The target is a bacterial sulfurtransferase of the TusA family, and the sequence used here may be a single domain of it. Its binding site is a mostly helical surface, with a hydrophobic center bordered by charged residues and loops.

Target sequence: MTADIAKSTVHWDAGEMGCGELLIELKFRLQELNPGSVMELITLDPGAKQDMPAWCRLTGHKLLFADHPKYKIENRQRRNQ

Starting minibinder, 89 residues: SEELVRAFEELFERIAEEYGGKDSKEAVEILREFFLENAHYLDPSDLAMIAIMLREAFENAEDPEDLEEMIKEIKEIMTRFIRRRLARR

Folding the sequences together gives this model.
């Protein structure tokens, strides 16, 4: 099958956005990307060190790189809507 | 935010009913008690994300042990949200 979906890498500097707002916005931004696309995220929220791995496990996205304040997250659409 | 609290109560009840294992039920109850004691420290965005994570854990957990671990992670995230709110200086 030659129908690979076009994958992209996007960048987002979330600054000091924190807590649930960060993760909700991340969820919506990843939903706009094709499966397999990568979000390169910068976040100053100190909670991200623990929140990002946990959130990726819970949502099924893949955490490719984590070195606060920088993260790379591969969009792994878990199920169809 | 009353709608979000009610939604949490419904999610907790459904999880407790569907995963009747003692370890999973105990973890759900611990998170429920923690939520009831602390939800007022959280804004609507925090509560919405926690509700989303609870729903996803309920839908995606393969067995009671998996659910227990997911619930522990959600509690830890909620704890960090609360700390962030309390440290707003």
């Amino acid at each position: 099958m030659t129908a690979d979906i076009a994958k992209s890498t996007v960048h987002w500097d979330a600054g000091e956005m924190g807590c649930g707002e960060l993760l909700i916005e991340l969820k919506f931004r990843l939903q706009e990307l094709n499966p397999g696309s990568v979000m390169e995220l910068i976040t100053l929220d100190p909670g991200a060190k623990q929140d990002m791995p946990a959130w990726c496990r819970l949502t099924g996205h893949k955490l490719l790189f984590a070195d606060h304040p920088k993260y790379k997250i591969e969009n792994r659409q878990r199920r169809n809507q | 935010s009353e709608e979000l609290v009610r939604a949490f109560e419904e999610l907790f009840e459904r999880i407790a009913e569907e995963y009747g294992g003692k370890d999973s039920k105990e973890a759900v109850e611990i998170l429920r008690e923690f939520f009831l004691e602390n939800a007022h420290y959280l804004d609507p965005s925090d509560l919405a994300m926690i509700a989303i994570m609870l729903r996803e854990a309920f839908e995606n957990a393969e067995d009671p042990e998996d659910l227990e671990e997911m619930i522990k992670e959600i509690k830890e995230i909620m704890t960090r949200f609360i700390r962030r709110r309390l440290a707003r200086r």

The binder meets this site with helices 3 and 4. Its Met49, Met53, Ile74 and Phe81 cover target Cys19, Gly20, Leu23, Ile24, Trp55 and Leu58, while its Glu73, Arg80 and Arg84 pair with target Arg57, Asp51 and Asp45, respectively. All structures and outcomes here come from computation, not experiment.

## Variant 1

The replacement p.Glu56Leu removes a helix 3 carboxylate that grazes target Lys27, Leu58, Thr59 and Arg78. Relative to the starting design, the predicted effect is strongly negative. No reliable complex emerges. With two basic target residues nearby, the position probably needs its negative charge more than its light contacts suggest.

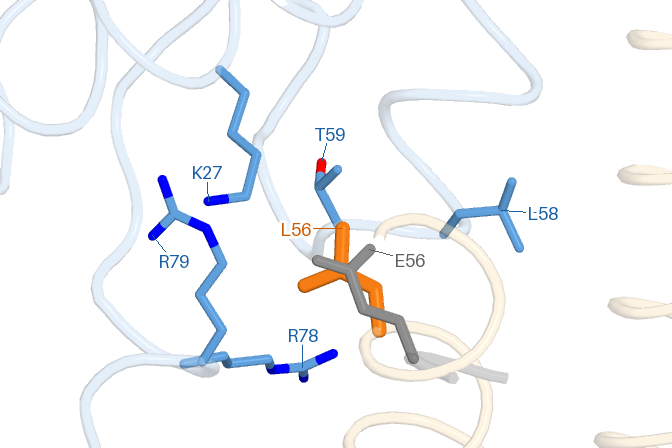
The p.Glu56Leu site, with the old side chain in gray, the new in orange, and target Lys27, Leu58, Thr59 and Arg78 in blue. In every panel, a dashed line is a polar contact in that particular model; the text counts only contacts that most of the models share.

## Variant 2

In p.Ile74Leu + p.Phe81Met + p.Arg84Tyr + p.Arg85Asp, all changes fall on helix 4. Ile74 contacts target Leu58, Phe81 covers target Cys19, Gly20 and Leu23, and both arginines reach Cys19, with Arg84 also meeting target Pro46 and Asp45. The predicted effect is sharply negative, and the binder cannot be placed with confidence. Remodelling so much around Cys19 may be responsible, although no single replacement is isolated.

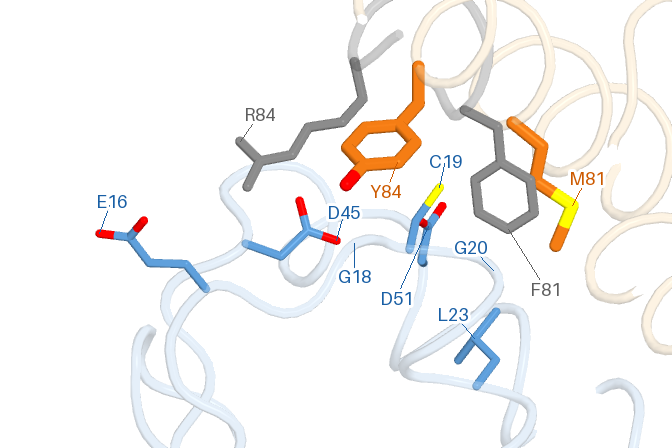
The p.Arg84Tyr and p.Phe81Met sites, with target Cys19, Gly20, Leu23 and Asp45.

## Variant 3

Near the binder's C terminus, p.Arg85Phe exchanges an arginine resting against target Cys19 for an aromatic ring. The predicted effect is neutral, so the starting design stays. Phe85 finds no lasting partner, while binder Met49 gains target Trp55, and binder Asp66 and Met70 gain target Arg78. The original contact appears dispensable, or is offset by these gains.

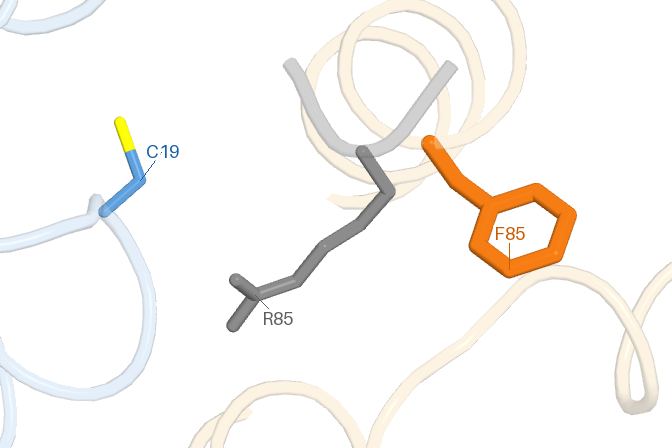
The p.Arg85Phe site, with target Cys19.

## Variant 4

The set p.Met49Ala + p.Ile52Leu + p.Asn60Val + p.Arg85His alters a methionine lying on target Leu23 and Ile24, then residues touching target Lys27, Arg78 and Cys19, respectively. There is essentially no predicted effect, and the set is not kept. Ala49 sits against target Gly20 and Ile24, Leu52 and His85 retain their predecessors' partners, and Val60 only brushes Arg78. A methyl group may suffice at position 49 because glycine allows a close approach.

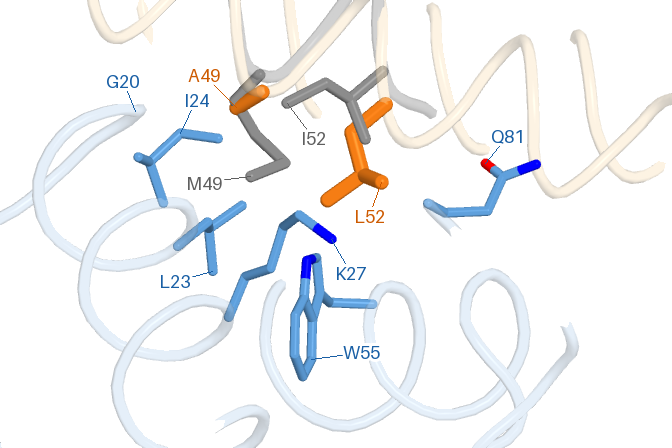
The p.Met49Ala and p.Ile52Leu sites, with target Gly20, Leu23, Ile24 and Lys27.

## Variant 5

With p.Asn60Asp + p.Ile74Ala + p.Ile77Lys + p.Arg84Ile, the changes span the interface. Asn60 meets target Arg78, Ile74 target Leu58, Ile77 target Asp51 and Ala54, and Arg84 target Cys19, Asp45 and Pro46. A large negative effect is predicted, with no dependable binding mode. Shrinking one isoleucine and charging another plausibly spoils the hydrophobic face of helix 4, but the contributions cannot be separated.

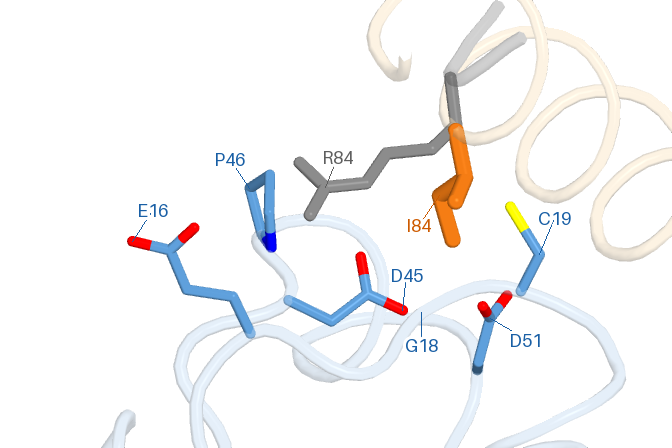
The p.Arg84Ile site, with the variant superposed on the earlier design's pose, beside target Cys19, Asp45, Pro46 and Asp51.

## Variant 6

On helix 2, p.Ser24Val changes a residue that has no persistent contact with the target. The predicted effect is positive, making this the best design so far. Val24 has no steady target partner either, so its contacts do not explain the gain. An influence on the binder's own fold is possible.

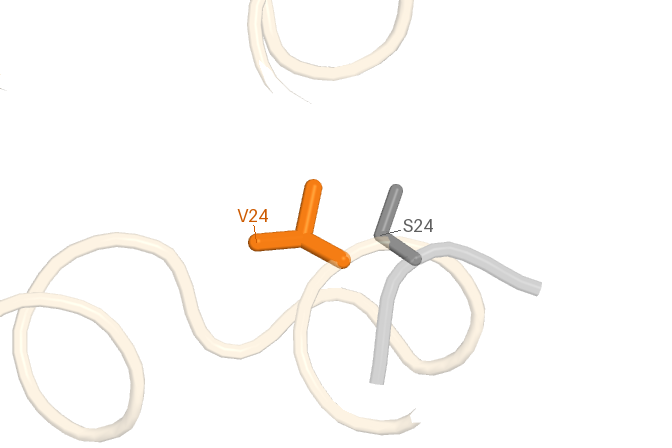
The p.Ser24Val site, with no target residue near enough to be drawn.

## Variant 7

Built on the Val24 design, p.Asp46Glu + p.Ala48Ser + p.Glu56Phe + p.Arg84Ile mainly alters polar contacts. Asp46 hydrogen-bonds to the backbone of target Gly20, Ala48 grazes target Ile24, Glu56 now forms a salt bridge with target Lys27, and Arg84 meets target Cys19 and Asp45. The predicted effect is strongly negative.

Glu46 lies against target Ile24 without the hydrogen bond, and Phe56 rests on target Leu58, Thr59 and Gly60. Ser48 and Ile84 make little or no contact, and binder Met53 loses target Trp55, among other shifts. The new nonpolar contacts apparently cannot make up for the lost polar ones.

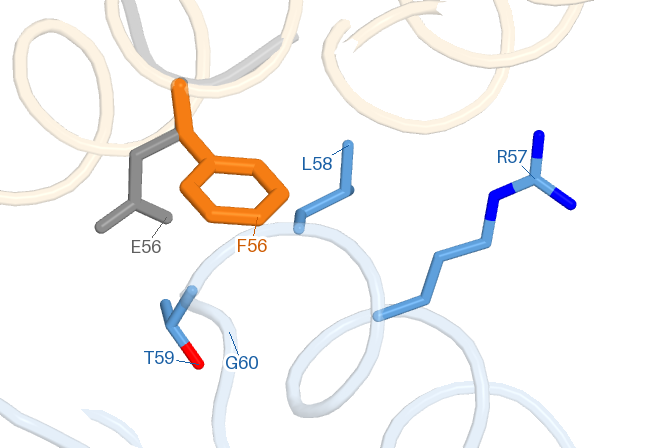
The p.Glu56Phe site, with the old binder superposed on the new pose, beside target Arg57, Leu58, Thr59 and Gly60.

## Variant 8

The combination p.Glu59Thr + p.Phe81Leu + p.Arg84Ser + p.Arg85Tyr changes a glutamate skimming the target's C terminus and the three helix 4 residues around target Cys19. Its predicted effect is heavily negative, leaving no trustworthy complex. As in variant 2, the Phe81 ring is removed from target Cys19, Gly20 and Leu23, which suggests, without proving, that this cover matters.

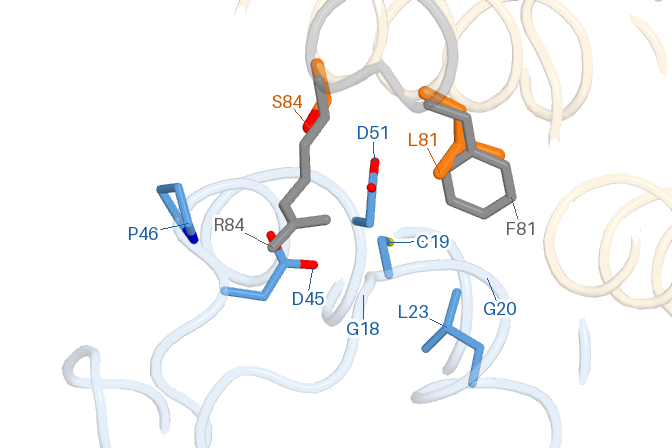
The p.Phe81Leu and p.Arg84Ser sites, with target Cys19, Gly20, Leu23 and Asp45.

## Variant 9

In the middle of helix 3, p.Met53Tyr replaces a side chain nestled against target Trp55 and Leu58. The predicted effect is negative by a wide margin, and the binder has no convincing placement. Flexible methionine can probably adapt to this hydrophobic patch in a way that a rigid ring bearing a hydroxyl cannot.

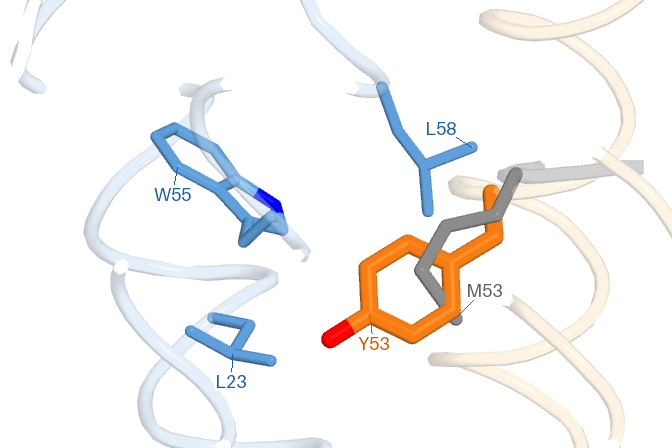
The p.Met53Tyr site, with target Leu23, Trp55 and Leu58.

## Variant 10

The single replacement p.Arg84Leu removes an arginine that touches target Cys19 and forms a salt bridge with target Asp45. The predicted effect is negligible, and arginine is retained. Leu84 settles against target Cys19 and Pro46, so nonpolar contact seems able to stand in for this peripheral ion pair. Loss of that pair alone is therefore unlikely to explain variants 2, 5, 7 and 8.

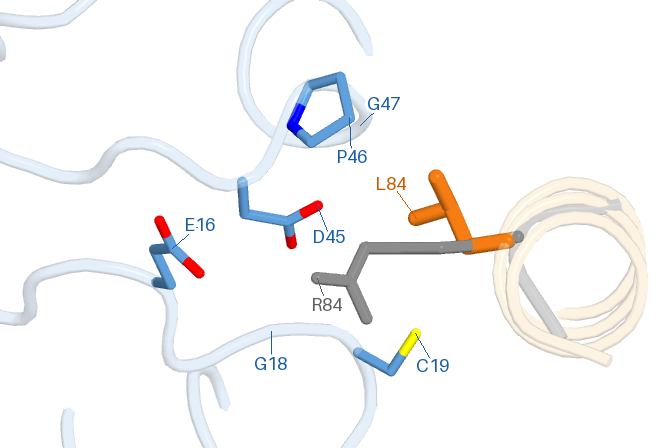
The p.Arg84Leu site, with target Cys19, Asp45, Pro46 and Gly47.

## Variant 11

In p.Asp46Gln + p.Met49Ala + p.Glu59Arg + p.Arg85His, the outgoing aspartate bonds to the backbone of target Gly20, and the methionine covers target Gly20, Leu23 and Ile24. Glu59 skims the target's C terminus, and Arg85 touches target Cys19. A negative effect is predicted.

Gln46 moves to target Cys19 without the hydrogen bond, the other new residues make faint contact or none, and binder Phe81 loses Gly20. Since Ala49 and His85 are tolerated in variant 4, suspicion falls on position 46, though Arg59 may contribute.

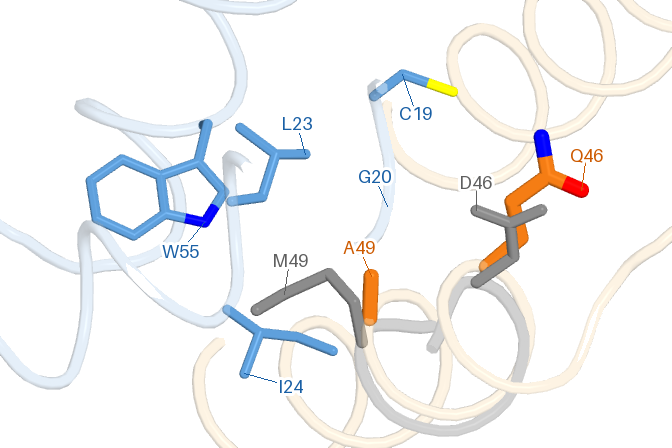
The p.Met49Ala and p.Asp46Gln sites, with target Cys19, Gly20, Leu23 and Ile24.

## Variant 12

With p.Ile52Ser, a small polar residue takes the place of a helix 3 isoleucine lying along target Lys27. The prediction shows no appreciable effect, and the replacement is not adopted. Ser52 hardly reaches the lysine, implying that this nonpolar contact contributes little.

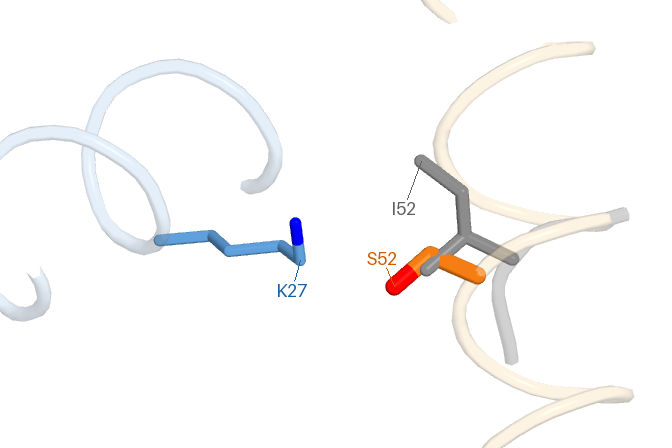
The p.Ile52Ser site, with target Lys27.

## Variant 13

The replacement p.Met49Phe puts a ring where methionine contacts target Gly20, Leu23 and Ile24. The predicted effect is strongly negative. Phe49 keeps those partners and adds target Trp55, but binder Met53 loses that tryptophan, and contacts around the rim rearrange. The ring may crowd the center and shift helix 3, so reaching an extra residue need not improve the fit.

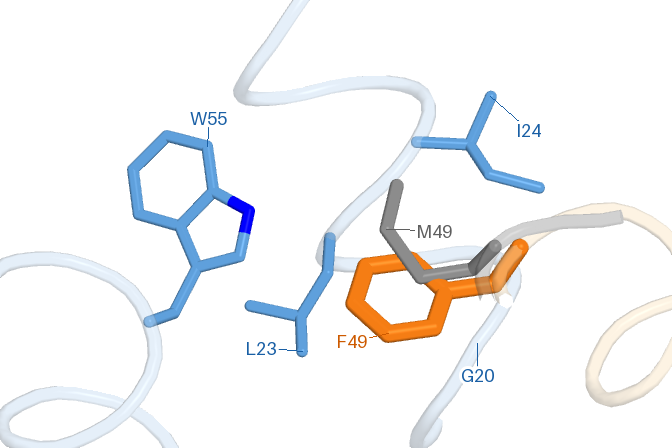
The p.Met49Phe site, with target Gly20, Leu23, Ile24 and Trp55.

## Variant 14

The set p.Phe12Leu + p.Met49Ala + p.Ile52Leu + p.Glu56Asp involves helices 1 and 3. Phe12 has no regular target partner, Met49 covers target Gly20, Leu23 and Ile24, and Ile52 and Glu56 both engage target Lys27. The predicted effect is positive, and all four replacements join Val24 in the best design so far.

Leu12 still makes no steady target contact, Ala49 fits against Gly20 and Ile24, and Leu52 stays on Lys27. Asp56 preserves the salt bridge and touches target Thr59. Binder Met53 gains target Leu23 and binder Asn60 bonds to the backbone of target Leu58, although binder Arg55 nears the like-charged Lys27. Shorter side chains may let helix 3 seat more closely. Ala49 and Leu52 also occur in the neutral variant 4, so the gain may depend on Asp56, Leu12 or the combination.

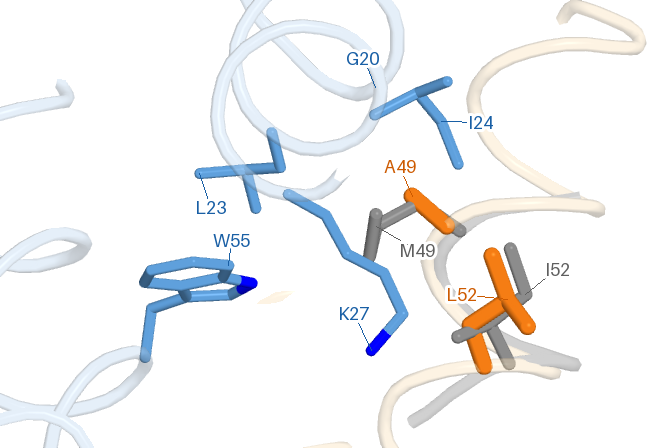
The p.Met49Ala and p.Ile52Leu sites, with target Gly20, Leu23, Ile24, Lys27 and Trp55.

## Variant 15

On helix 4, p.Ile74Leu moves the branch point of a side chain touching target Leu58. The predicted effect is neutral, and isoleucine stays. Leu74 keeps the contact, while binder Ser45 and Ala48 gain target Gly20 and Ile24, respectively. Hydrophobic bulk seems more important here than exact shape.

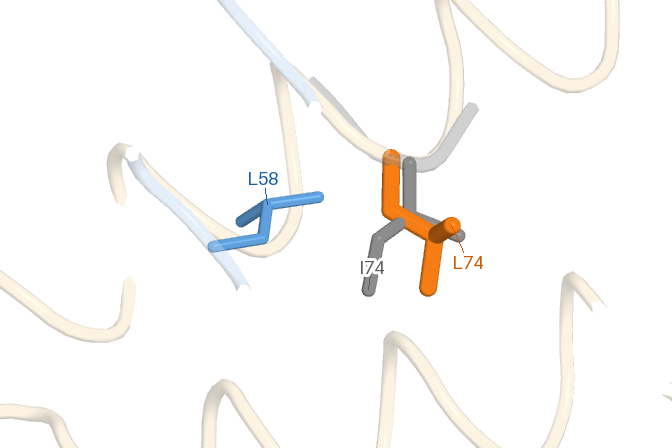
The p.Ile74Leu site, with target Leu58.

## Variant 16

Both interface helices change in p.Met53Leu + p.Arg55Glu + p.Glu73Pro + p.Arg85Leu. Met53 contacts target Leu23, Trp55 and Leu58, Arg55 lies near target Lys27, Glu73 pairs with target Arg57, and Arg85 touches target Cys19. The predicted effect is severely negative, and no credible complex forms in the model. Proline may distort helix 4 as well as removing an ion pair, and leucine may fit the center poorly. Any benefit from relieving repulsion at position 55 is hidden.

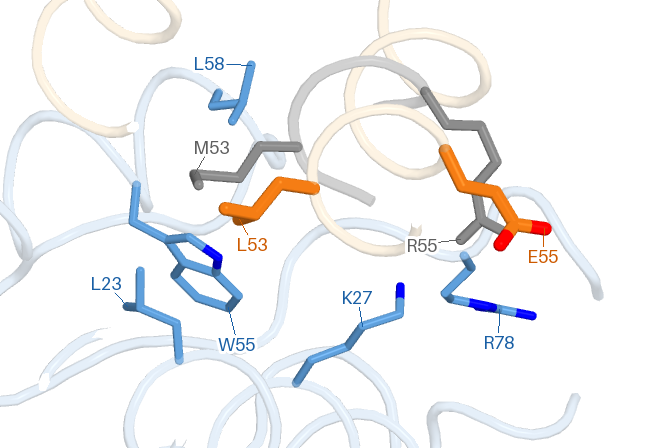
The p.Met53Leu and p.Arg55Glu sites, with target Leu23, Lys27, Trp55 and Leu58.

## Variant 17

The replacement p.Glu73Lys reverses the charge of the residue that lies against target Arg57 and forms a salt bridge with it. A large negative effect is predicted, with the binder's position left uncertain. The likely cause is that attraction to the arginine becomes repulsion.

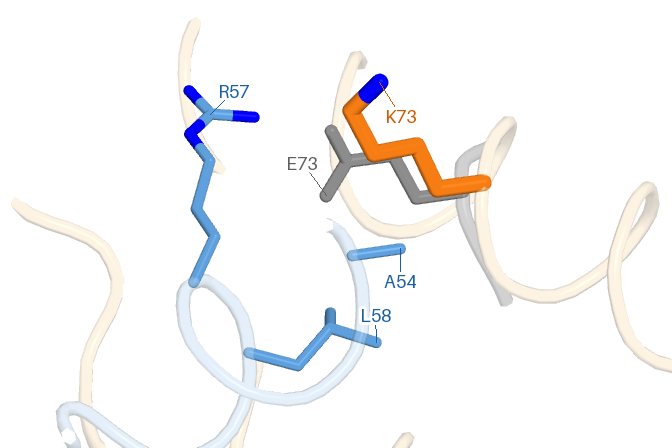
The p.Glu73Lys site, with target Ala54, Arg57 and Leu58.

## The resulting design

The best design overall is variant 14, which carries p.Phe12Leu + p.Ser24Val + p.Met49Ala + p.Ile52Leu + p.Glu56Asp. Relative to the start, the predicted effect is strongly positive, and the interface is modelled with confidence.

Final sequence: SEELVRAFEELLERIAEEYGGKDVKEAVEILREFFLENAHYLDPSDLAAIALMLRDAFENAEDPEDLEEMIKEIKEIMTRFIRRRLARR

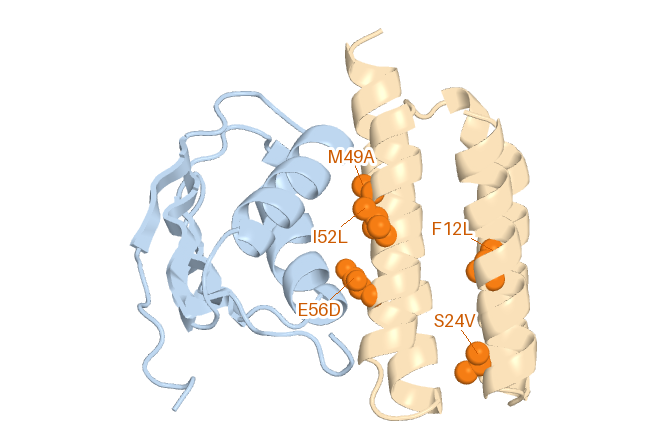
The whole final complex, with the target in pale blue, the binder in pale orange and side chains that differ from the start as orange spheres.

## What the target wants from a binder

The predictions favor a closely fitted hydrophobic center. That means flexible methionine at binder position 53 against target Leu23, Trp55 and Leu58, alanine or methionine at 49, and isoleucine or leucine at 74. Binder Ile77 and Phe81 also appear worth keeping, although they are changed only in combinations.

Around this center, the predictions favor acidic binder residues: glutamate at 73 for target Arg57, aspartate or glutamate at 56 for target Lys27 and, less certainly, aspartate at 46 for the backbone of target Gly20. Binder positions 52, 84 and 85 are more permissive, and valine is favored at 24, away from the interface. The changes to avoid are aromatic rings at 49 or 53, a hydrophobic residue at 56, a positive charge at 73, and replacing all the residues around target Cys19 at once.